# Shaping a minibinder against a bacterial YdhG-like protein

Our target is a bacterial YdhG-like domain-containing protein: MAAGANGDTESVANKTQPTGADVEEFLGTLTDDVTRADCGHLIDLMRAATGEPAAMWGPSIIGFGNRTYRYASGHHGNTALIGFAPRSTALVLYLSLDLDDHRDALQRLGKHRTGKGCLYIKRLADVDESELRALIESSVRAARALSADS

Our starting design is a 73-residue minibinder: SPFDDLTPEERELERQANRIIGKLIAKGPITNQMELMELVEDAPSEEDVTKELKAAGLTDEEVKIVIKFVKMQ

A model of the two together, with the target as the first chain:
Amino acid sequence: MAAGANGDTESVANKTQPTGADVEEFLGTLTDDVTRADCGHLIDLMRAATGEPAAMWGPSIIGFGNRTYRYASGHHGNTALIGFAPRSTALVLYLSLDLDDHRDALQRLGKHRTGKGCLYIKRLADVDESELRALIESSVRAARALSADS
Amino acid sequence: SPFDDLTPEERELERQANRIIGKLIAKGPITNQMELMELVEDAPSEEDVTKELKAAGLTDEEVKIVIKFVKMQ
């Protein structure tokens, strides 16, 4: 469903905008080589799943693609289809899945922790890449189904 | 233990925030924490964030927990 309220879009316009050029600079700020390498691998997986280049969404989120969303209040914004952030304790993958519906895949995945709308992985070496790729692909399909432009 | 780099206080905040975020996601249109972080980061003020989260059905206490959690990230 399209949200056509022009005044509402200006009132809630996101200051965070994607840029492709800042991703390499951001990766260069990471002091842990293993974390930097894992970020590169996630970029490869998410780029392959979306067909979109990596871009910075805010100070630390690496996102792929674009979709619009609307709150019940009428506010609109833009976000990526999928993304992740390297945090001090884990890589946080932002997924558009109810992970309770993916219990079998999570049992096969390897070491992880879940939050609402996100998956925490300390090291990519701890998880099965094919299971991770499948979760990423499922999330991208779900996110595209949520697009306000479709 | 693979993931216990958080203090007990930070872990409890995370548990509380995830319960609240689950309520937000159940209502839609947001589907994960990335959209919430964008709301908090992009709003002109914490008052504006509070207004949006209360419109989504959160109490004043729940709003404080969510904002604290997002800023911890």

Every structure and every effect on binding that we discuss is computed, and nothing has been measured.

Let's look at the site, a set of target strands and adjoining loops. The binder's helix 2 places Q33, M34 and M37 against target Y94, with M34 also reaching target I61 and A80. The loop before that helix meets target Y71 and S96, while helix 1 runs past target R113, G115 and K116. We compare each mutant with the working design, meaning the best one so far.

## Helix 2 and its neighboring helices

We begin with D42Q, at the end of helix 2, where the aspartate rests against target T16 and hydrogen-bonds to it. Computed binding is essentially unchanged, so D42 stays. The glutamine only brushes target K15, T16, W57 and G58, while binder E38 picks up a contact with T16. Perhaps that compensates, or perhaps the hydrogen bond contributes little.

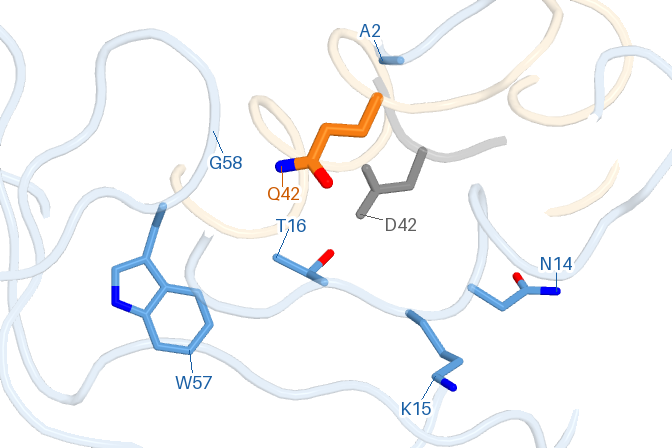
D42Q, with the old side chain in gray, the new one in orange, and target residues including K15, T16 and W57 in blue. In every panel, a dashed line is a polar contact in that particular model; the text follows the consensus of the predictions, so the two can differ.

Next comes A56L in helix 3, where the alanine has no lasting contact with the target. The modelled interface improves, and L56 joins the working design. The leucine finds no regular partner either, so the contacts don't explain the gain. A larger hydrophobic side chain might help the binder's own helices pack.

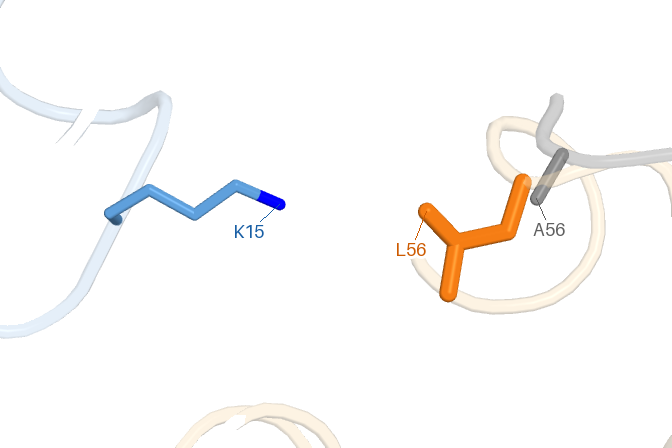
A56L near target K15, with the old binder overlaid on the mutant's pose.

Back in helix 2, E41Y replaces a glutamate that lies against target P59, hydrogen-bonds to S60 and forms a salt bridge with R87. Computed binding goes down. Tyrosine keeps the P59 contact and hydrogen-bonds to R87, but the charge pairing and the bond to S60 are gone. This spot seems to suit a carboxylate, which can serve both polar partners.

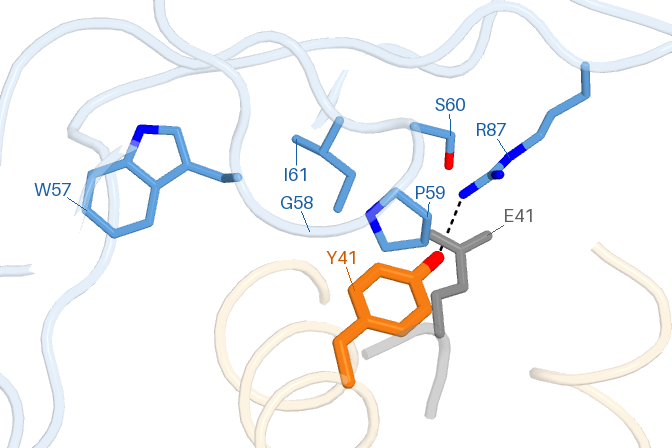
E41Y beside target P59, S60 and R87.

In helix 1, N18 touches target G115 and K116 and hydrogen-bonds to the K116 backbone. What does N18I do? It is predicted to destabilize the complex. Isoleucine retains only the G115 contact, and binder Q33 loses its own bond to the K116 backbone. A hydrocarbon side chain cannot satisfy polar backbone groups, which probably accounts for the loss.

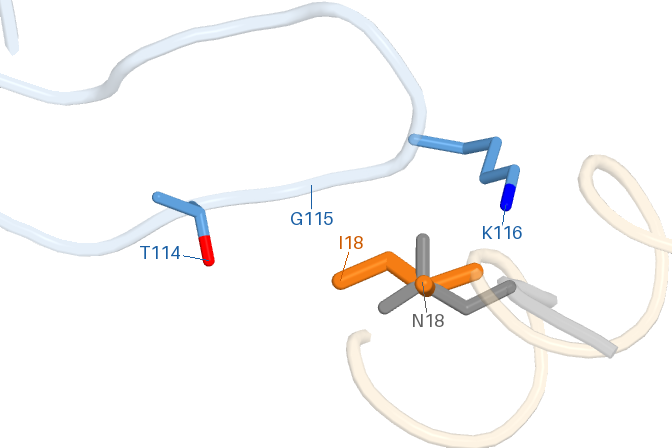
N18I alongside target T114, G115 and K116.

Q33V changes that helix 2 glutamine, which leans on target Y94 as well as bonding to the K116 backbone. This mutant is inferior by the score. Valine sits against target Y94 and C118, and binder I21 gains a contact with K116. However, the glutamine's hydrogen bond disappears, as does a backbone bond between binder Q73 and target S88. The added packing apparently cannot repay those losses.

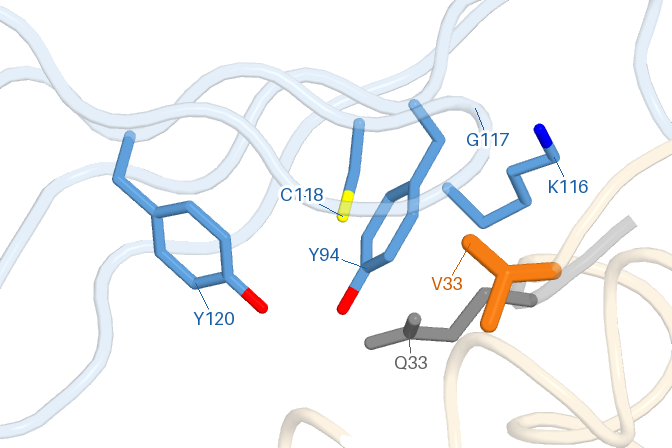
Q33V among target Y94, K116 and C118.

Near the start of helix 2, E35P replaces a glutamate that forms a salt bridge with target R67 and touches Y69 and T79. Computed binding goes up, and we carry P35 forward with L56. Proline keeps both packing contacts, though the salt bridge goes, along with binder T31's hydrogen bond to R67. In exchange, binder P29 meets Y69 and bonds to R67 through its backbone, and binder I25 reaches target K116. Proline is often comfortable in a helix's first turn, and here it may settle the preceding loop against the target.

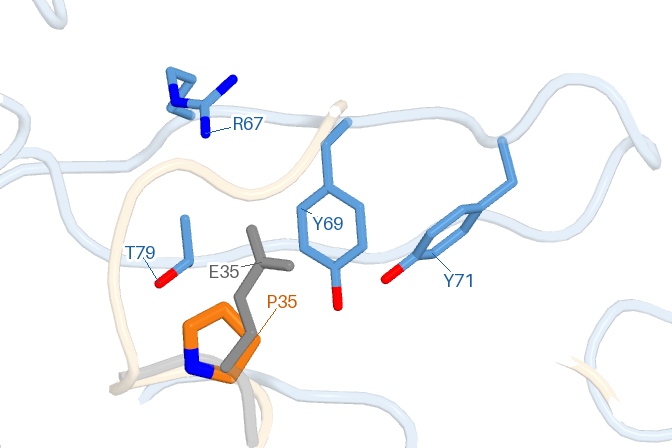
E35P with target R67, Y69, Y71 and T79.

## The loops and the face of helix 2

A43K lies in the loop just after helix 2, where the alanine makes no consistent target contact. The modelled interface deteriorates sharply, and the binder can no longer be placed reliably. That leaves us no contacts to interpret. One guess is that a long, charged side chain fits poorly into this turn.

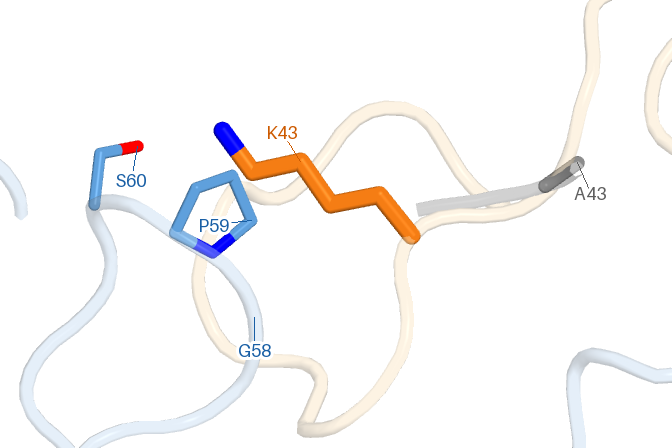
A43K overlaid on the working design's pose, near target G58, P59 and S60.

One residue back, D42G removes an aspartate that now only grazes target G58 and P59. Computed binding goes down steeply. The binder adopts a different pose, with the glycine backbone hydrogen-bonded to target H75. Since glutamine is tolerated here in the starting design, the lost charge is a weak explanation. More likely, glycine's flexibility loosens the end of the helix.

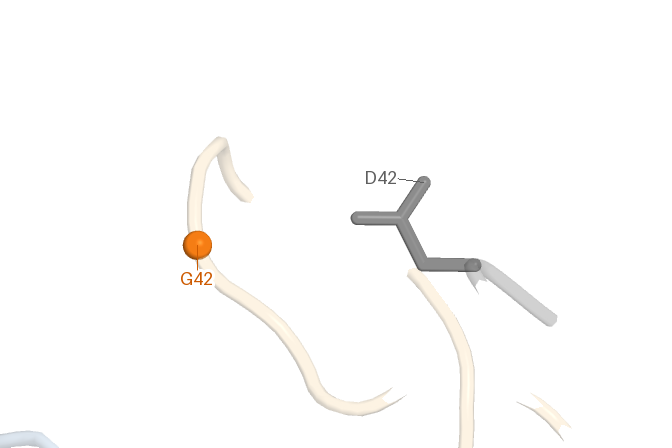
D42G with the old binder overlaid on the mutant's pose and no target residue close enough to draw.

Over in the N-terminal loop, D5P replaces an aspartate that pairs with the positive charge of target K122. The swap is predicted to destabilize the complex severely, and no trustworthy arrangement emerges. Proline cannot make that salt bridge, and it also restricts the backbone close to binder F3, another contact residue. Either effect could be responsible.

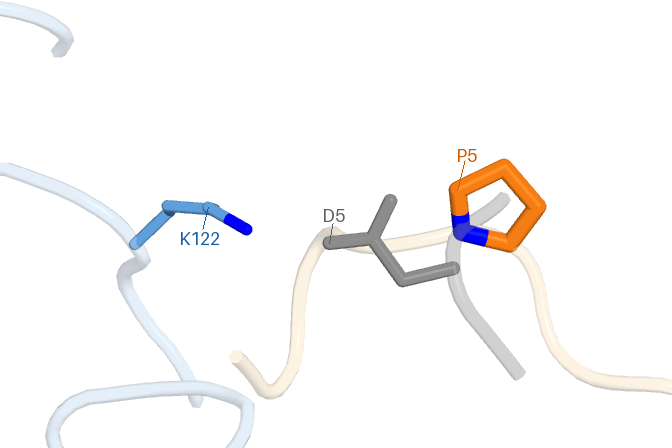
D5P overlaid on the working design's pose, beside target K122.

Now consider T31Q, in the loop leading into helix 2. The threonine hydrogen-bonds to target S96 and nestles against S96 and L146. By the score, the mutant is inferior. Glutamine touches both residues but lacks the hydrogen bond, and farther away binder F3 loses contact with target K111, H112 and R113. Threonine's short reach may be what positions a hydroxyl for S96.

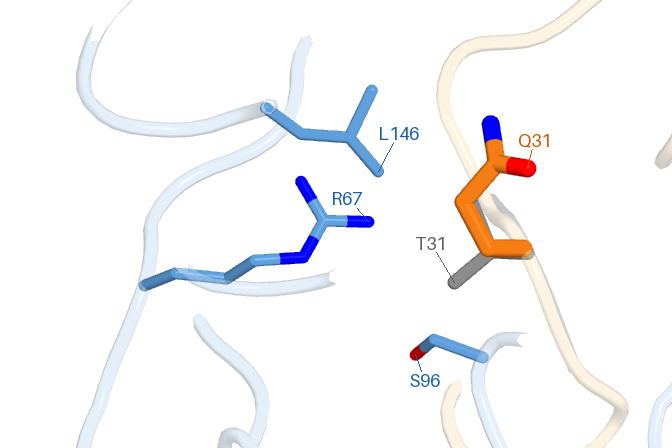
T31Q near target R67, S96 and L146.

In the middle of helix 2, M37 rests on the ring of target Y94. With M37E, computed binding goes down by a wide margin. The binder sits differently, and the glutamate has no stable target partner. The likely problem is the cost of burying a negative charge against an aromatic surface where methionine fits comfortably.

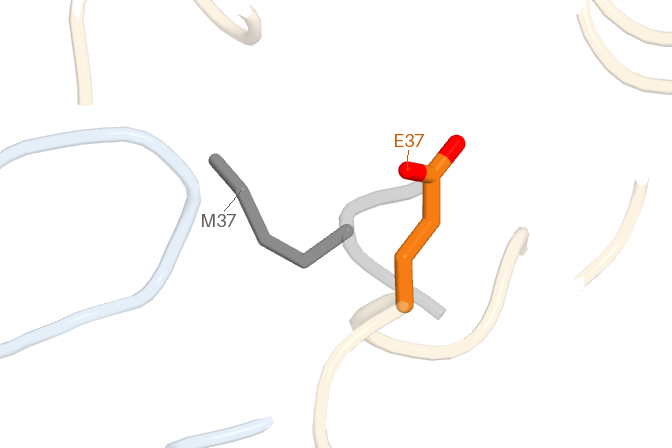
M37E with the old binder overlaid on the mutant's pose and no target residue within drawing range.

## Helices 3 and 4 and the C-terminus

F69Y adds a hydroxyl to a helix 4 phenylalanine that just skims target Y120. The modelled interface deteriorates badly. The tyrosine meets target K116 and the binder shifts, pulling its I25 off K116 and its P29 off target Y69 and R70. Phenylalanine may occupy a snug, nonpolar space with little room for a hydroxyl.

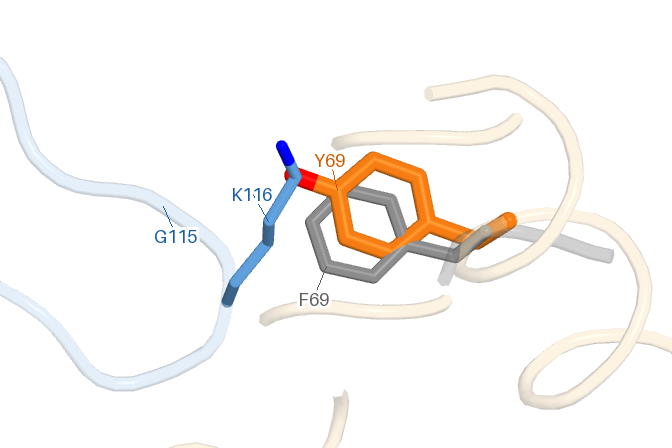
F69Y near target G115 and K116, with the old binder overlaid on the mutant's pose.

On helix 3, E52L replaces a glutamate lying against target V12. Computed binding holds about level, and we keep E52. Leucine contacts target H75 instead, while binder N32 loses a hydrogen bond to target S96 and binder E41 loses its contact with target P59. The position appears to accept either charged or hydrophobic chemistry.

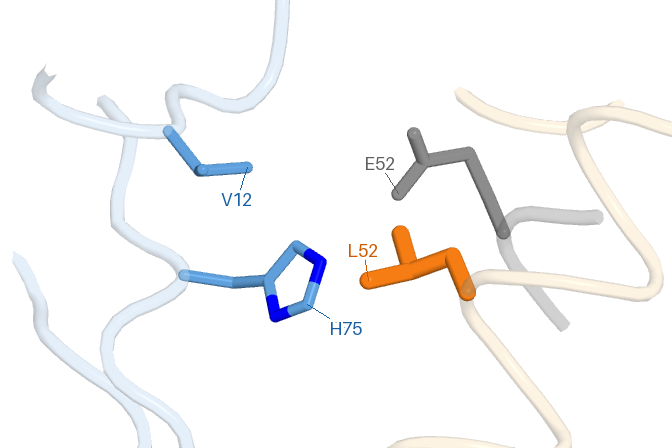
E52L with target V12 and H75.

Farther along that helix, L56 now touches target Y71 in the working design, and L56A restores the original alanine. This mutant is far inferior by the score, with no dependable placement on the target. Losing the packing against Y71 is a plausible cause. Notice, though, that the starting design docks with alanine here, so leucine may matter more once P35 is present.

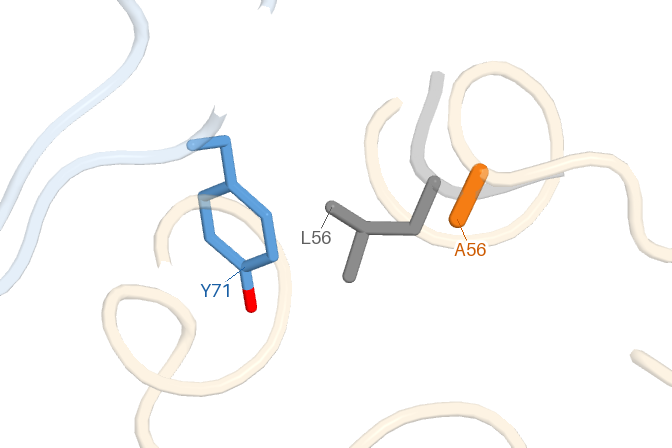
L56A overlaid on the working design's pose, next to target Y71.

At the C-terminus, Q73 lies against target R87 and hydrogen-bonds through its backbone to S88. The swap is Q73F. Computed binding goes down drastically, and the binder's position becomes uncertain. We can only infer that a bulky, nonpolar ring is a poor match for this polar edge.

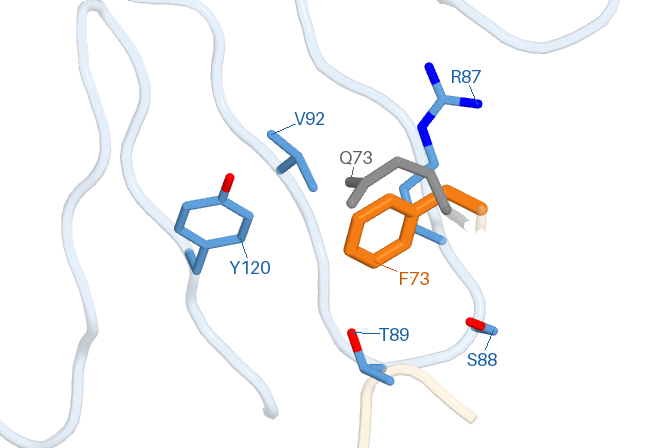
Q73F overlaid on the working design's pose, near target R87, S88 and Y120.

## Around the target's aromatic side chains

I30W puts a large indole in the loop before helix 2, where isoleucine contacts target Y69. It is predicted to destabilize the complex greatly, leaving no convincing docked structure. Tryptophan can stack with tyrosine in principle, but it may simply be too big for this loop to accommodate.

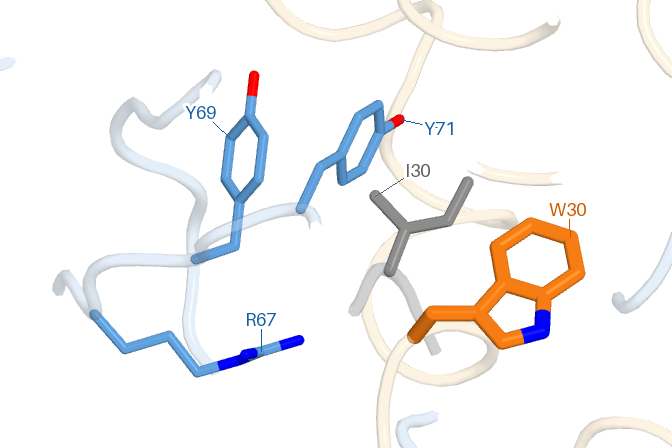
I30W beside target R67, Y69 and Y71.

Q73Y returns us to the terminal glutamine and its contacts with target R87 and S88, this time with a ring that can hydrogen-bond. The modelled interface deteriorates heavily. The binder slides, and the tyrosine makes only glancing contact with target R113 and Y120. Both aromatic swaps fare poorly here, which suggests that the trouble is the ring itself.

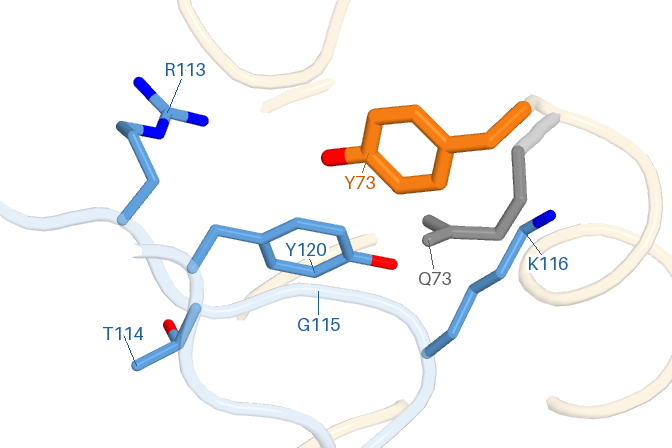
Q73Y near target R113 and Y120, with the old binder overlaid on the mutant's pose.

In helix 2, E38W replaces a glutamate that sits against target W57. Computed binding goes up, and W38 enters the working design. The tryptophan keeps the W57 contact and adds one with target N14, although binder F3 lets go of target K111. A broad aromatic side chain probably complements the target's indole better than a carboxylate does.

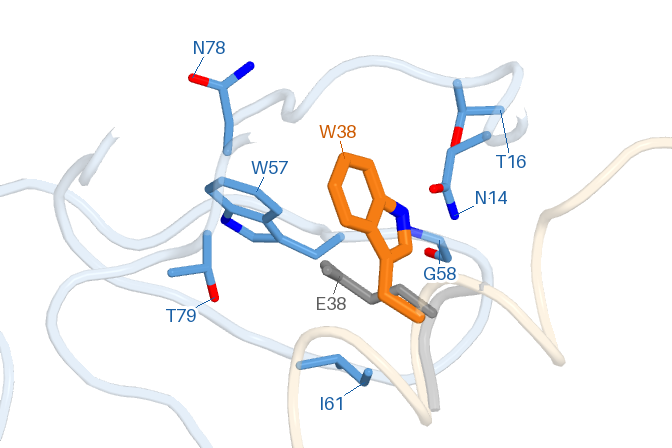
E38W among target N14, T16, W57 and I61.

## The whole interface

The best design overall carries E35P/E38W/A56L, and by the score it is far superior to the start.

Here is its sequence: SPFDDLTPEERELERQANRIIGKLIAKGPITNQMPLMWLVEDAPSEEDVTKELKALGLTDEEVKIVIKFVKMQ

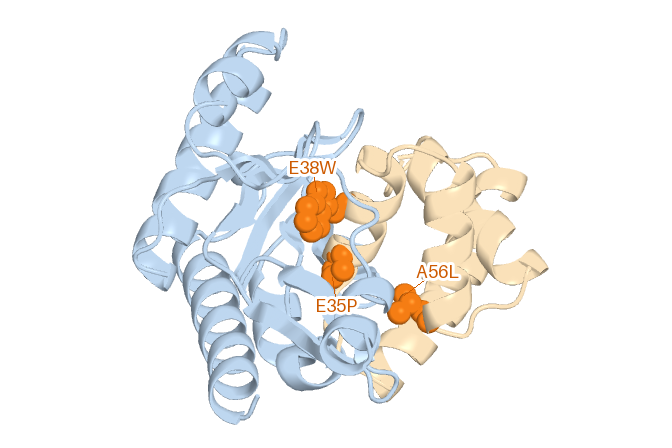
The final complex, with the target in pale blue, the binder in pale orange, and the side chains of E35P/E38W/A56L as orange spheres.

So what does this target want? The predictions favor a hydrophobic face on helix 2. In the confidently modelled final complex, binder M34 and M37 cover target Y94, P35 meets target Y69 and T79, and W38 lies against target W57. Binder L56 extends that packing to target Y71. The case for M34 rests on its contacts alone, since no mutant changes it.

Around this face, the predictions favor well-placed polar groups: amides at binder 18 and 33 for the target's K116 backbone, threonine at 31 for target S96, and a carboxylate at 41 for target S60 and R87. There is some latitude at binder 42 and 52, which tolerate glutamine and leucine respectively.

They disfavor a negative charge at binder 37, glycine at 42, lysine at 43, proline at 5, tryptophan at 30, tyrosine at 69 and aromatic rings at 73. Several of those positions make little contact with the target, so the modelled binding seems to depend on preserving the binder's shape as well as on matching the chemistry across the interface.